# A Nanobody Against an Xre/MbcA/ParS-like Toxin-Binding Domain: Substitutions at the Interface

The target was the antitoxin Xre/MbcA/ParS-like toxin-binding domain-containing protein from Paracoccaceae.

Target sequence: MDQLIAEIEVYTAARGISPQNLLRKVINAPWGQWQKWKDGTSSPTMIIADKLRDFMVANPAVETPEDAT

Starting nanobody, numbered sequentially from its first residue: QVQLVESGGGLVQAGDSLRLSCAASGRTSSSLAVAWFRQAPGKEREFVAAIIWLFGATYYADSVRGRFTISKDNAKNTVNLRMNSLKSEDTAIYYCAAVELPKSYDFSDESLYDYWGQGTQVTVSS

Every structure and every verdict on binding below was computed; none was measured in an experiment.

## 1. Valine at 54, tyrosine at 101

The first mutant carried valine in place of Leu54, in CDR2, and tyrosine in place of Leu101, in CDR3. Leu54 had packed against the target's Glu7, Arg53 and Val57, and Leu101 against its Asp2 and Gln3.

The modelled interaction became much weaker, and the starting design remained the best design so far. No reliable placement emerged for either new side chain. Valine is shorter than leucine and tyrosine is bulkier and more polar, so either change may have spoiled the fit; the pair cannot be separated.

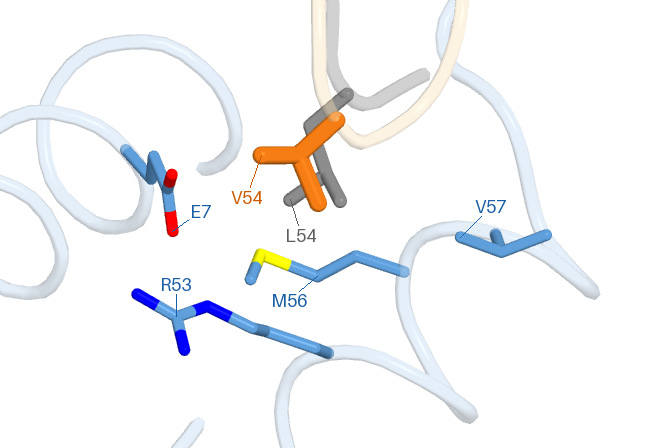
Binder residue 54 with valine (orange) in place of leucine (gray), near the target's Glu7, Arg53, Met56 and Val57 (blue). The close-ups each come from a single predicted structure, whose polar contacts are dashed; only those that persist from model to model count as bonds in the text.

## 2. Glycine at 105

Next came glycine in place of Tyr105, in CDR3. The tyrosine had lain against the target's Ala6, Glu9 and Val10 and had also formed a hydrogen bond to Glu9.

This mutant was far less likely to bind, by the model, and was not carried forward. Its contacts could not be assigned with confidence. Glycine has no side chain, so the probable reason is that both the packing surface and the hydrogen bond went missing.

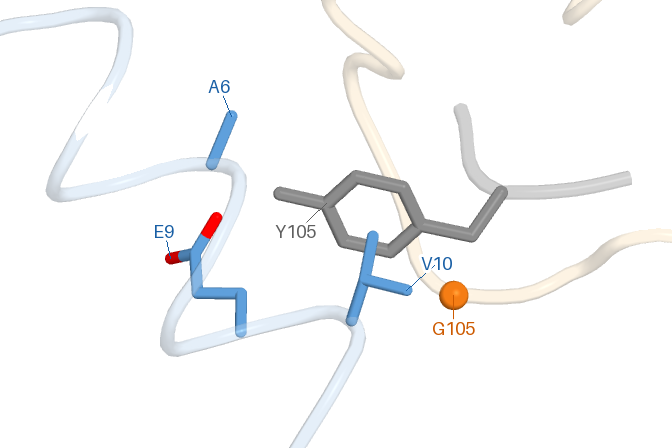
Glycine in place of the binder's Tyr105, with the target's Ala6, Glu9 and Val10.

## 3. Phenylalanine at 54

Here phenylalanine stood alone in place of Leu54, the CDR2 residue resting on the target's Glu7, Arg53 and Val57.

The result was a large predicted loss, and the starting design was kept. The model gave no dependable position for the new ring. Phenylalanine is as nonpolar as leucine but larger, which suggests that size, not polarity, was the difficulty.

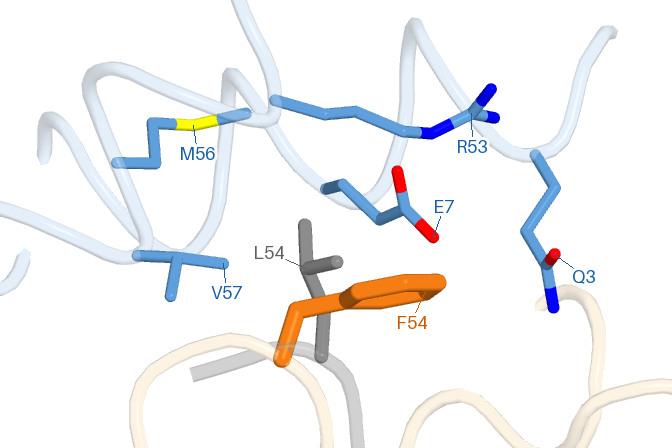
Phenylalanine in place of the binder's Leu54, with the target's Gln3, Glu7, Arg53, Met56 and Val57.

## 4. Tyrosine at 101, proline at 105

This mutant combined two CDR3 substitutions: tyrosine in place of Leu101, which had packed on the target's Asp2 and Gln3, and proline in place of Tyr105, which had covered Ala6, Glu9 and Val10 and hydrogen-bonded to Glu9.

It came out far behind in the prediction, leaving the best design so far unchanged. Neither new contact set could be trusted. Proline is much smaller than tyrosine and lacks its hydroxyl, a plausible source of trouble, but the tyrosine at 101 may have contributed as well.

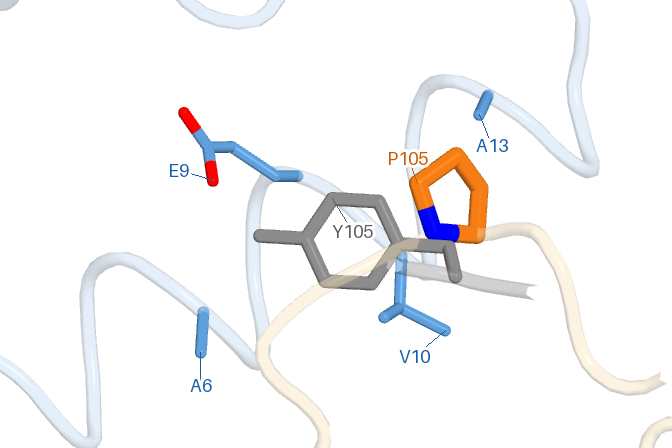
Proline in place of the binder's Tyr105, with the target's Ala6, Glu9, Val10 and Ala13.

## 5. Valine at 52, isoleucine at 54

Two CDR2 residues changed together: valine replaced Ile52, which had packed on the target's Val10, and isoleucine replaced Leu54, which had touched Glu7, Arg53 and Val57.

By the model, binding was much less likely, and the mutant was set aside. Its interface was not resolved with confidence. Both substitutions kept the surface nonpolar, so lost hydrophobic character is an unlikely cause; small differences in side-chain shape may have mattered, at one position or both.

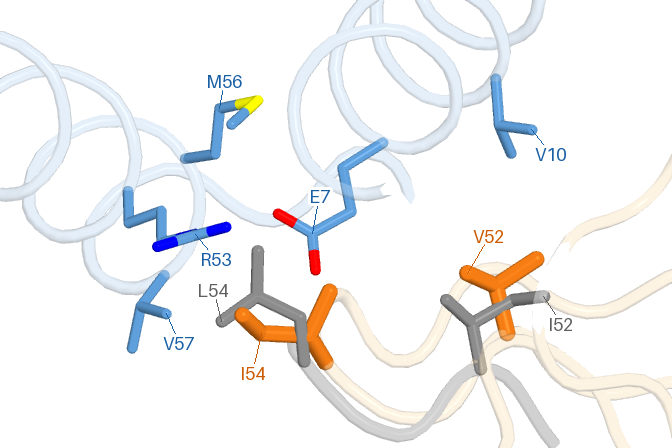
Valine in place of the binder's Ile52 and isoleucine in place of its Leu54, with the target's Glu7, Val10, Arg53, Met56 and Val57.

## 6. Glycine at 30

Glycine was placed in CDR1 in place of Ser30, whose backbone had formed a hydrogen bond to the target's Gln3.

The prediction was essentially level with the starting design, which stayed in place. The backbone hydrogen bond to Gln3 was still there. Since that bond did not depend on the serine side chain, removing the side chain probably cost little.

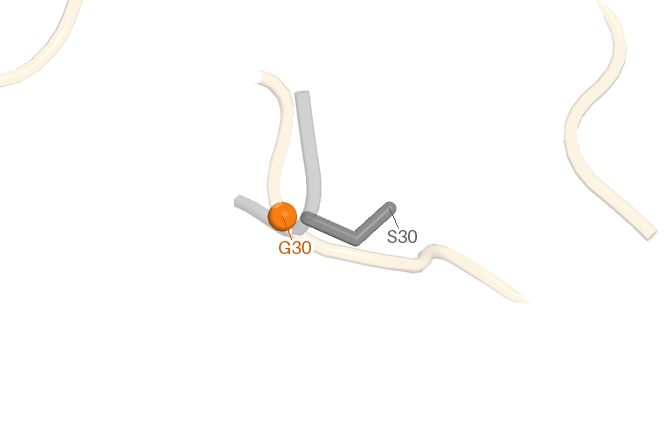
Glycine in place of the binder's Ser30, with no target residue close enough to be drawn.

## 7. Glutamate at 55, tyrosine at 58

Glutamate took the place of Phe55, a CDR2 residue packed on the target's Val10, Tyr11 and Met56. In the same mutant, tyrosine stood in place of Thr58, which had no steady contact with the target.

A large predicted loss followed, and the starting design was retained. No new contacts could be read with confidence. Putting a charged group where an aromatic ring had met largely nonpolar neighbours is a likely reason, though the tyrosine at 58 was not tested separately.

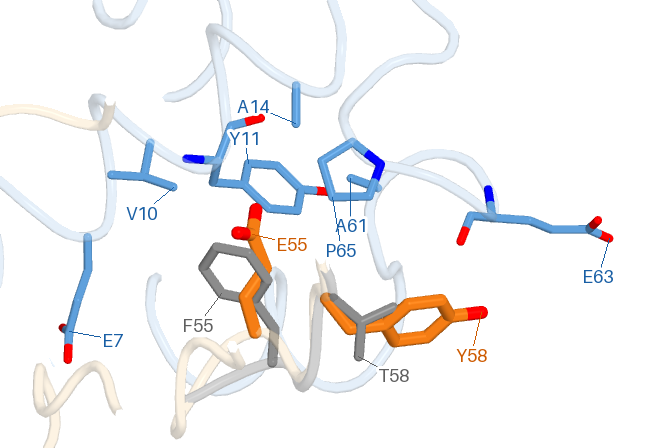
Glutamate in place of the binder's Phe55 and tyrosine in place of its Thr58, laid onto the earlier design's pose, with the target's Glu7, Val10, Tyr11, Ala14, Ala61, Glu63 and Pro65.

## 8. Serine at 59 and 103

Serine replaced both Tyr59, in CDR2, and Lys103, in CDR3. Tyr59 had made only a glancing contact with the target's Val10, and Lys103 had no steady contact at all.

The modelled interaction got stronger, and this mutant became the best design so far. The nanobody settled in a shifted pose: Ser59 lay lightly against the target's Thr64, Ile52 gained packing on Thr64, and Phe55 and Ala57 both reached Ala61. Trading tyrosine for the smaller serine may have made room for this closer approach, but the share owed to Ser103 is unknown.

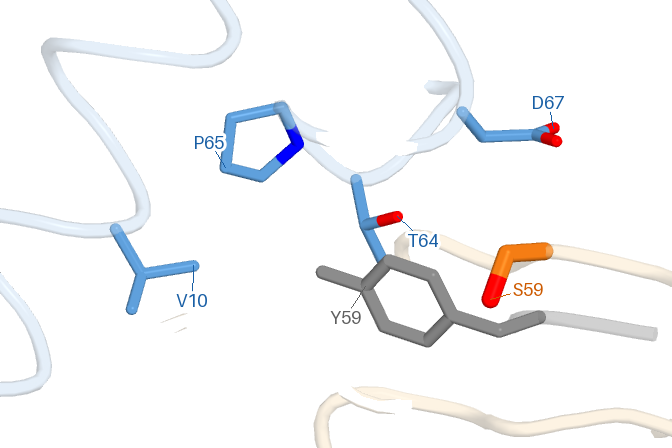
Serine in place of the binder's Tyr59, with the target's Val10, Thr64, Pro65 and Asp67.

## 9. Proline at 31

Working from the shifted design, this mutant had proline in place of Ser31, in CDR1, a residue that only grazed the target's Gln3.

It came out ahead in the prediction and was carried forward as the new best design so far. Yet Pro31 made the same slight contact with Gln3 as the serine had, so the contacts do not account for the gain.

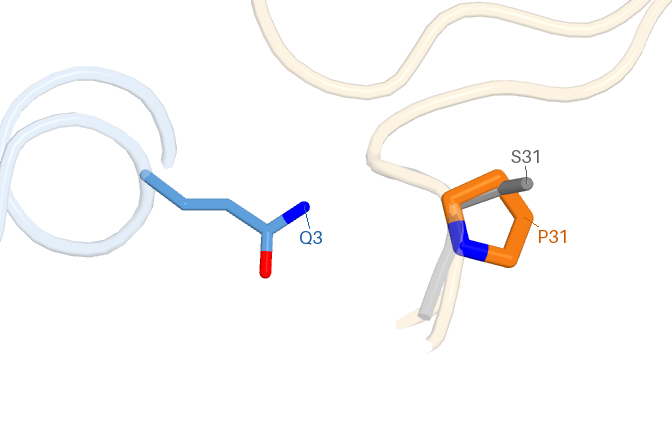
Proline in place of the binder's Ser31, with the target's Gln3.

## 10. Tryptophan at 54

Tryptophan now stood in place of Leu54, which in the improved pose packed on the target's Glu7, Arg53, Met56 and Val57.

The modelled interaction weakened greatly, so the proline-31 design was kept. The position of the new side chain was uncertain. Tryptophan is far larger than leucine, and, as with phenylalanine here, its bulk was probably hard to accommodate.

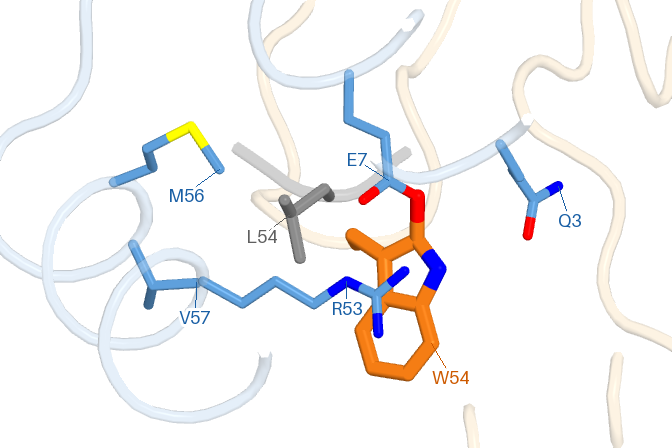
Tryptophan in place of the binder's Leu54, with the target's Gln3, Glu7, Arg53, Met56 and Val57.

## 11. Leucine at 57, tyrosine at 107

Leucine replaced Ala57, in CDR2, which had packed on the target's Ala61, Glu63 and Thr64. Tyrosine replaced Phe107, in CDR3, which had packed on Val10.

This was another large predicted loss, and the best design so far stood. Neither residue could be placed reliably. Leucine brought extra bulk and tyrosine an extra hydroxyl; either could have disturbed the fit, and the mutant does not say which did.

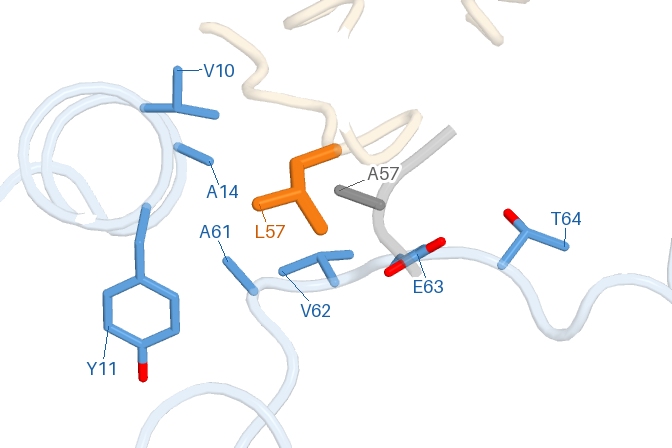
Leucine in place of the binder's Ala57, with the target's Val10, Tyr11, Ala14, Ala61, Val62, Glu63 and Thr64.

## 12. Methionine at 55, histidine at 108

Methionine was substituted for Phe55, which by now covered the target's Val10, Tyr11, Met56, Pro60 and Ala61. Histidine was substituted for Ser108, in CDR3, which had no steady contact.

By the model, this mutant was far less likely to bind, and it was dropped. Met55 kept only Tyr11. His108 brushed Glu66 and Asp67, and Ser59 gained a hydrogen bond to Asp67, while Leu32 lost its packing on Glu7. Methionine lacks the aromatic ring, which may explain the shrunken contact at 55, though histidine's part in the loss remains open.

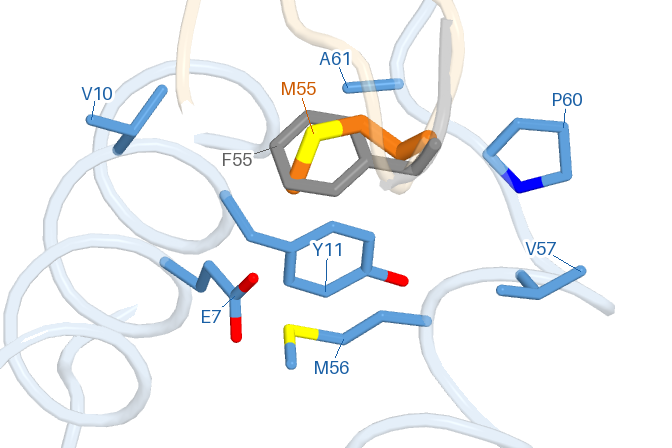
Methionine in place of the binder's Phe55, with the target's Glu7, Val10, Tyr11, Met56, Val57, Pro60 and Ala61.

## 13. Arginine at 54, aspartate at 58

Arginine took the place of Leu54, with its packing on the target's Glu7, Arg53, Met56 and Val57. Aspartate took the place of Thr58, which now shared backbone-to-backbone hydrogen bonds with Val62 and Thr64.

The mutant fell far behind in the prediction and was not adopted. Its contacts were left unresolved. Arginine would have brought positive charge close to the target's own Arg53, a likely penalty, but the effect of Asp58 cannot be told apart from it.

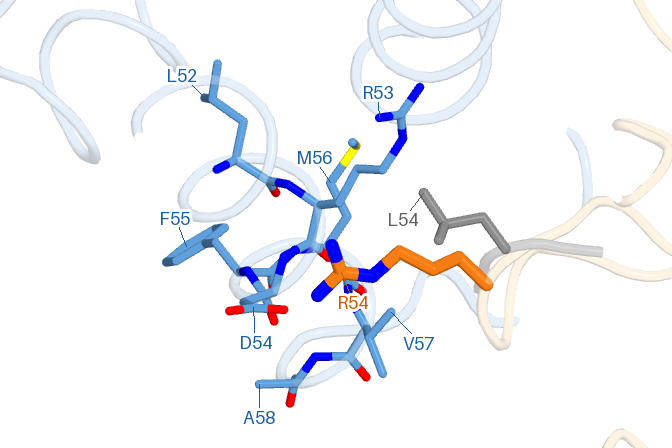
Arginine in place of the binder's Leu54, laid onto the earlier design's pose, with the target's Leu52, Arg53, Asp54, Phe55, Met56, Val57 and Ala58.

## 14. Isoleucine at 54, glutamate at 106

Isoleucine again replaced Leu54, which packed on the target's Glu7, Arg53, Met56 and Val57, this time alongside glutamate in place of Asp106, a CDR3 residue without steady contact.

The model predicted a much weaker interaction, and the best design so far was unchanged. It offered no trustworthy view of the new contacts. Isoleucine's different shape may have been at fault, but it had now been tried only in company, never alone.

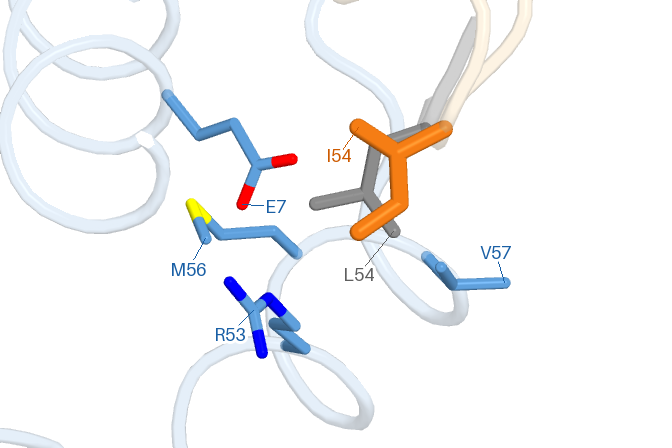
Isoleucine in place of the binder's Leu54, with the target's Glu7, Arg53, Met56 and Val57.

## 15. Threonine at 59, tyrosine at 107

Threonine replaced Ser59, which packed on the target's Thr64, and tyrosine replaced Phe107, which packed on Val10.

A large predicted loss resulted, and the mutant was abandoned. Where the two side chains would sit remained unclear. Threonine is slightly bulkier than serine, and tyrosine adds a polar group beside nonpolar Val10; one or both may have been unfavourable.

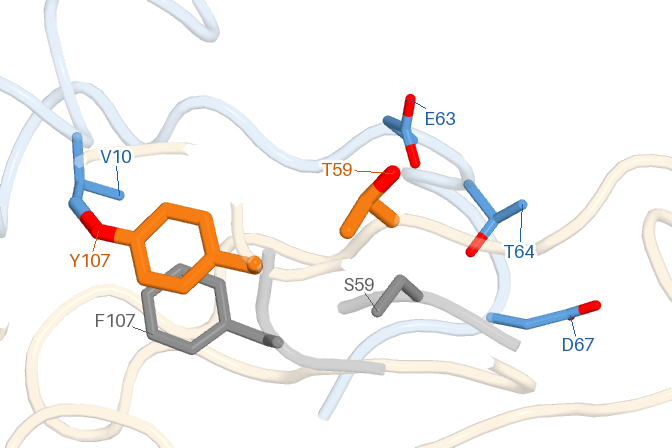
Threonine in place of the binder's Ser59 and tyrosine in place of its Phe107, with the target's Val10, Glu63, Thr64 and Asp67.

## 16. Tryptophan at 55, phenylalanine at 57

Tryptophan stood in place of Phe55, which touched the target's Val10, Tyr11, Met56, Pro60 and Ala61, and phenylalanine in place of Ala57, which touched Ala61, Glu63 and Thr64.

Binding was far less likely, by the model, and the earlier design was kept. Trp55 preserved all five contacts of its predecessor. Phe57, however, packed on Val62 and Thr64 instead, Thr58 lost both backbone hydrogen bonds, and Ile52 lost Thr64; Leu32 gained Gln3. The added bulk probably disturbed this edge of the interface, without showing which ring was responsible.

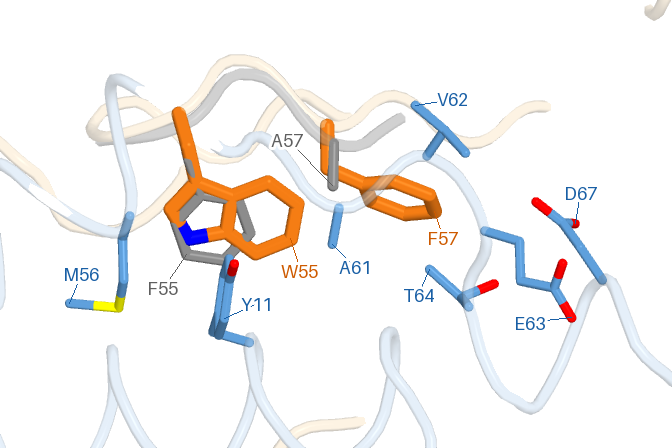
Tryptophan in place of the binder's Phe55 and phenylalanine in place of its Ala57, with the target's Tyr11, Met56, Ala61, Val62, Glu63, Thr64 and Asp67.

## 17. Histidine at 104, methionine at 105

Histidine replaced Ser104, a CDR3 residue with no steady contact, and methionine replaced Tyr105, which packed on the target's Ala6, Glu9 and Val10 and hydrogen-bonded to Glu9.

The mutant gave a predicted gain and became the best design so far. Met105 gave up Ala6 and the hydrogen bond but packed on Glu9, Val10, Ala13 and Pro65, while Phe107 added Thr64. Methionine's long, nonpolar side chain plausibly suited this surface; His104 still touched nothing steadily, and its contribution is unknown.

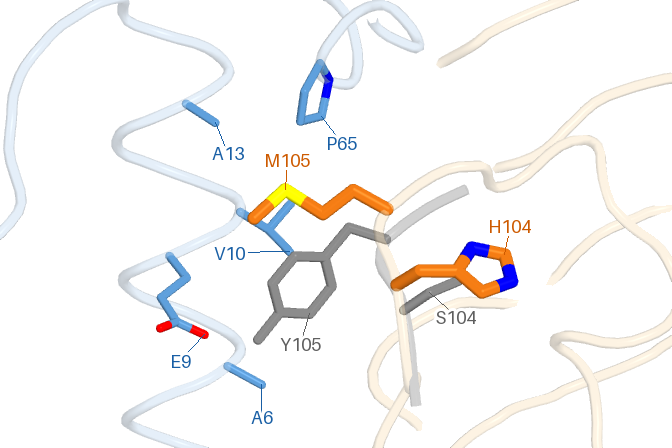
Histidine in place of the binder's Ser104 and methionine in place of its Tyr105, with the target's Ala6, Glu9, Val10, Ala13 and Pro65.

## 18. Lysine at 30

Lysine was put in place of Ser30, whose backbone still held its hydrogen bond to the target's Gln3.

The prediction barely moved, and the methionine-105 design was retained. The backbone bond persisted, and the long, charged side chain apparently neither helped nor hurt.

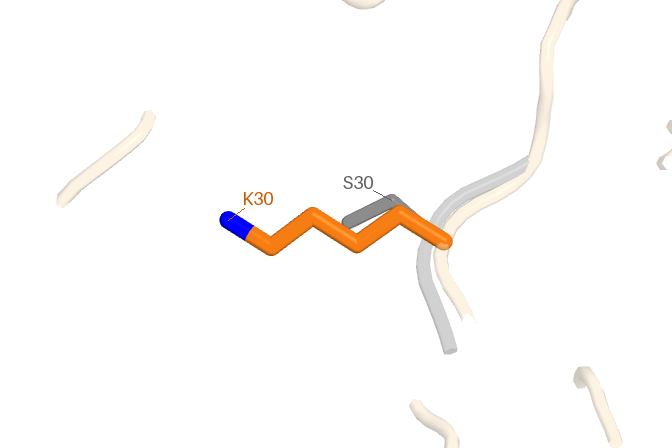
Lysine in place of the binder's Ser30, with no target residue close enough to be drawn.

## The final design

The best design overall was the mutant with histidine at 104 and methionine at 105, which also carried Pro31, Ser59 and Ser103. It was predicted to bind far better than the starting design, with moderate confidence in its modelled interface.

Final sequence: QVQLVESGGGLVQAGDSLRLSCAASGRTSSPLAVAWFRQAPGKEREFVAAIIWLFGATSYADSVRGRFTISKDNAKNTVNLRMNSLKSEDTAIYYCAAVELPSHMDFSDESLYDYWGQGTQVTVSS

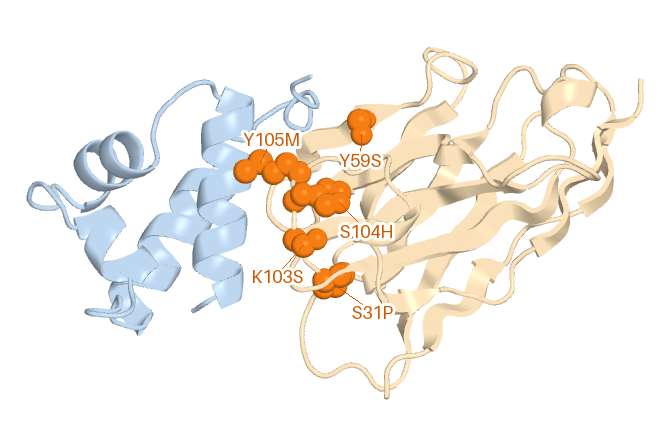
The whole final complex, with the target in pale blue, the binder in pale orange and the side chains that differ from the start as orange spheres.

## What this target wants from a binder

The predictions favored a nonpolar core built from CDR2 and CDR3. Leucine at 54, set among the target's Glu7, Arg53, Met56 and Val57, was the most exacting position: phenylalanine and tryptophan each failed alone in the model, and valine, isoleucine and arginine failed in combinations. Phenylalanine at 55 covered Val10, Tyr11, Met56, Pro60 and Ala61, and no replacement tried there, always in a pair, did as well.

Around that core, small residues were favored at 57 and 59, close to the target's Ala61 and Thr64, although the evidence again came from paired substitutions. Position 105 called for a sizeable side chain able to cover Glu9 and Val10. Methionine, tested with His104, came out ahead of tyrosine, so the hydrogen bond to Glu9 was apparently not essential. Phenylalanine at 107 and leucine at 101 were best left alone, on similarly paired evidence.

In CDR1, proline at 31 was favored for reasons the contacts do not reveal, while position 30 tolerated glycine or lysine because its link to Gln3 ran through the backbone.

The predictions advise against extra bulk at 54, loss of the side chain at 105 and, more tentatively, charge within the nonpolar core. One blemish remained: the binder's Asp106 sat near the target's like-charged Asp67, and no substitution tested it by itself.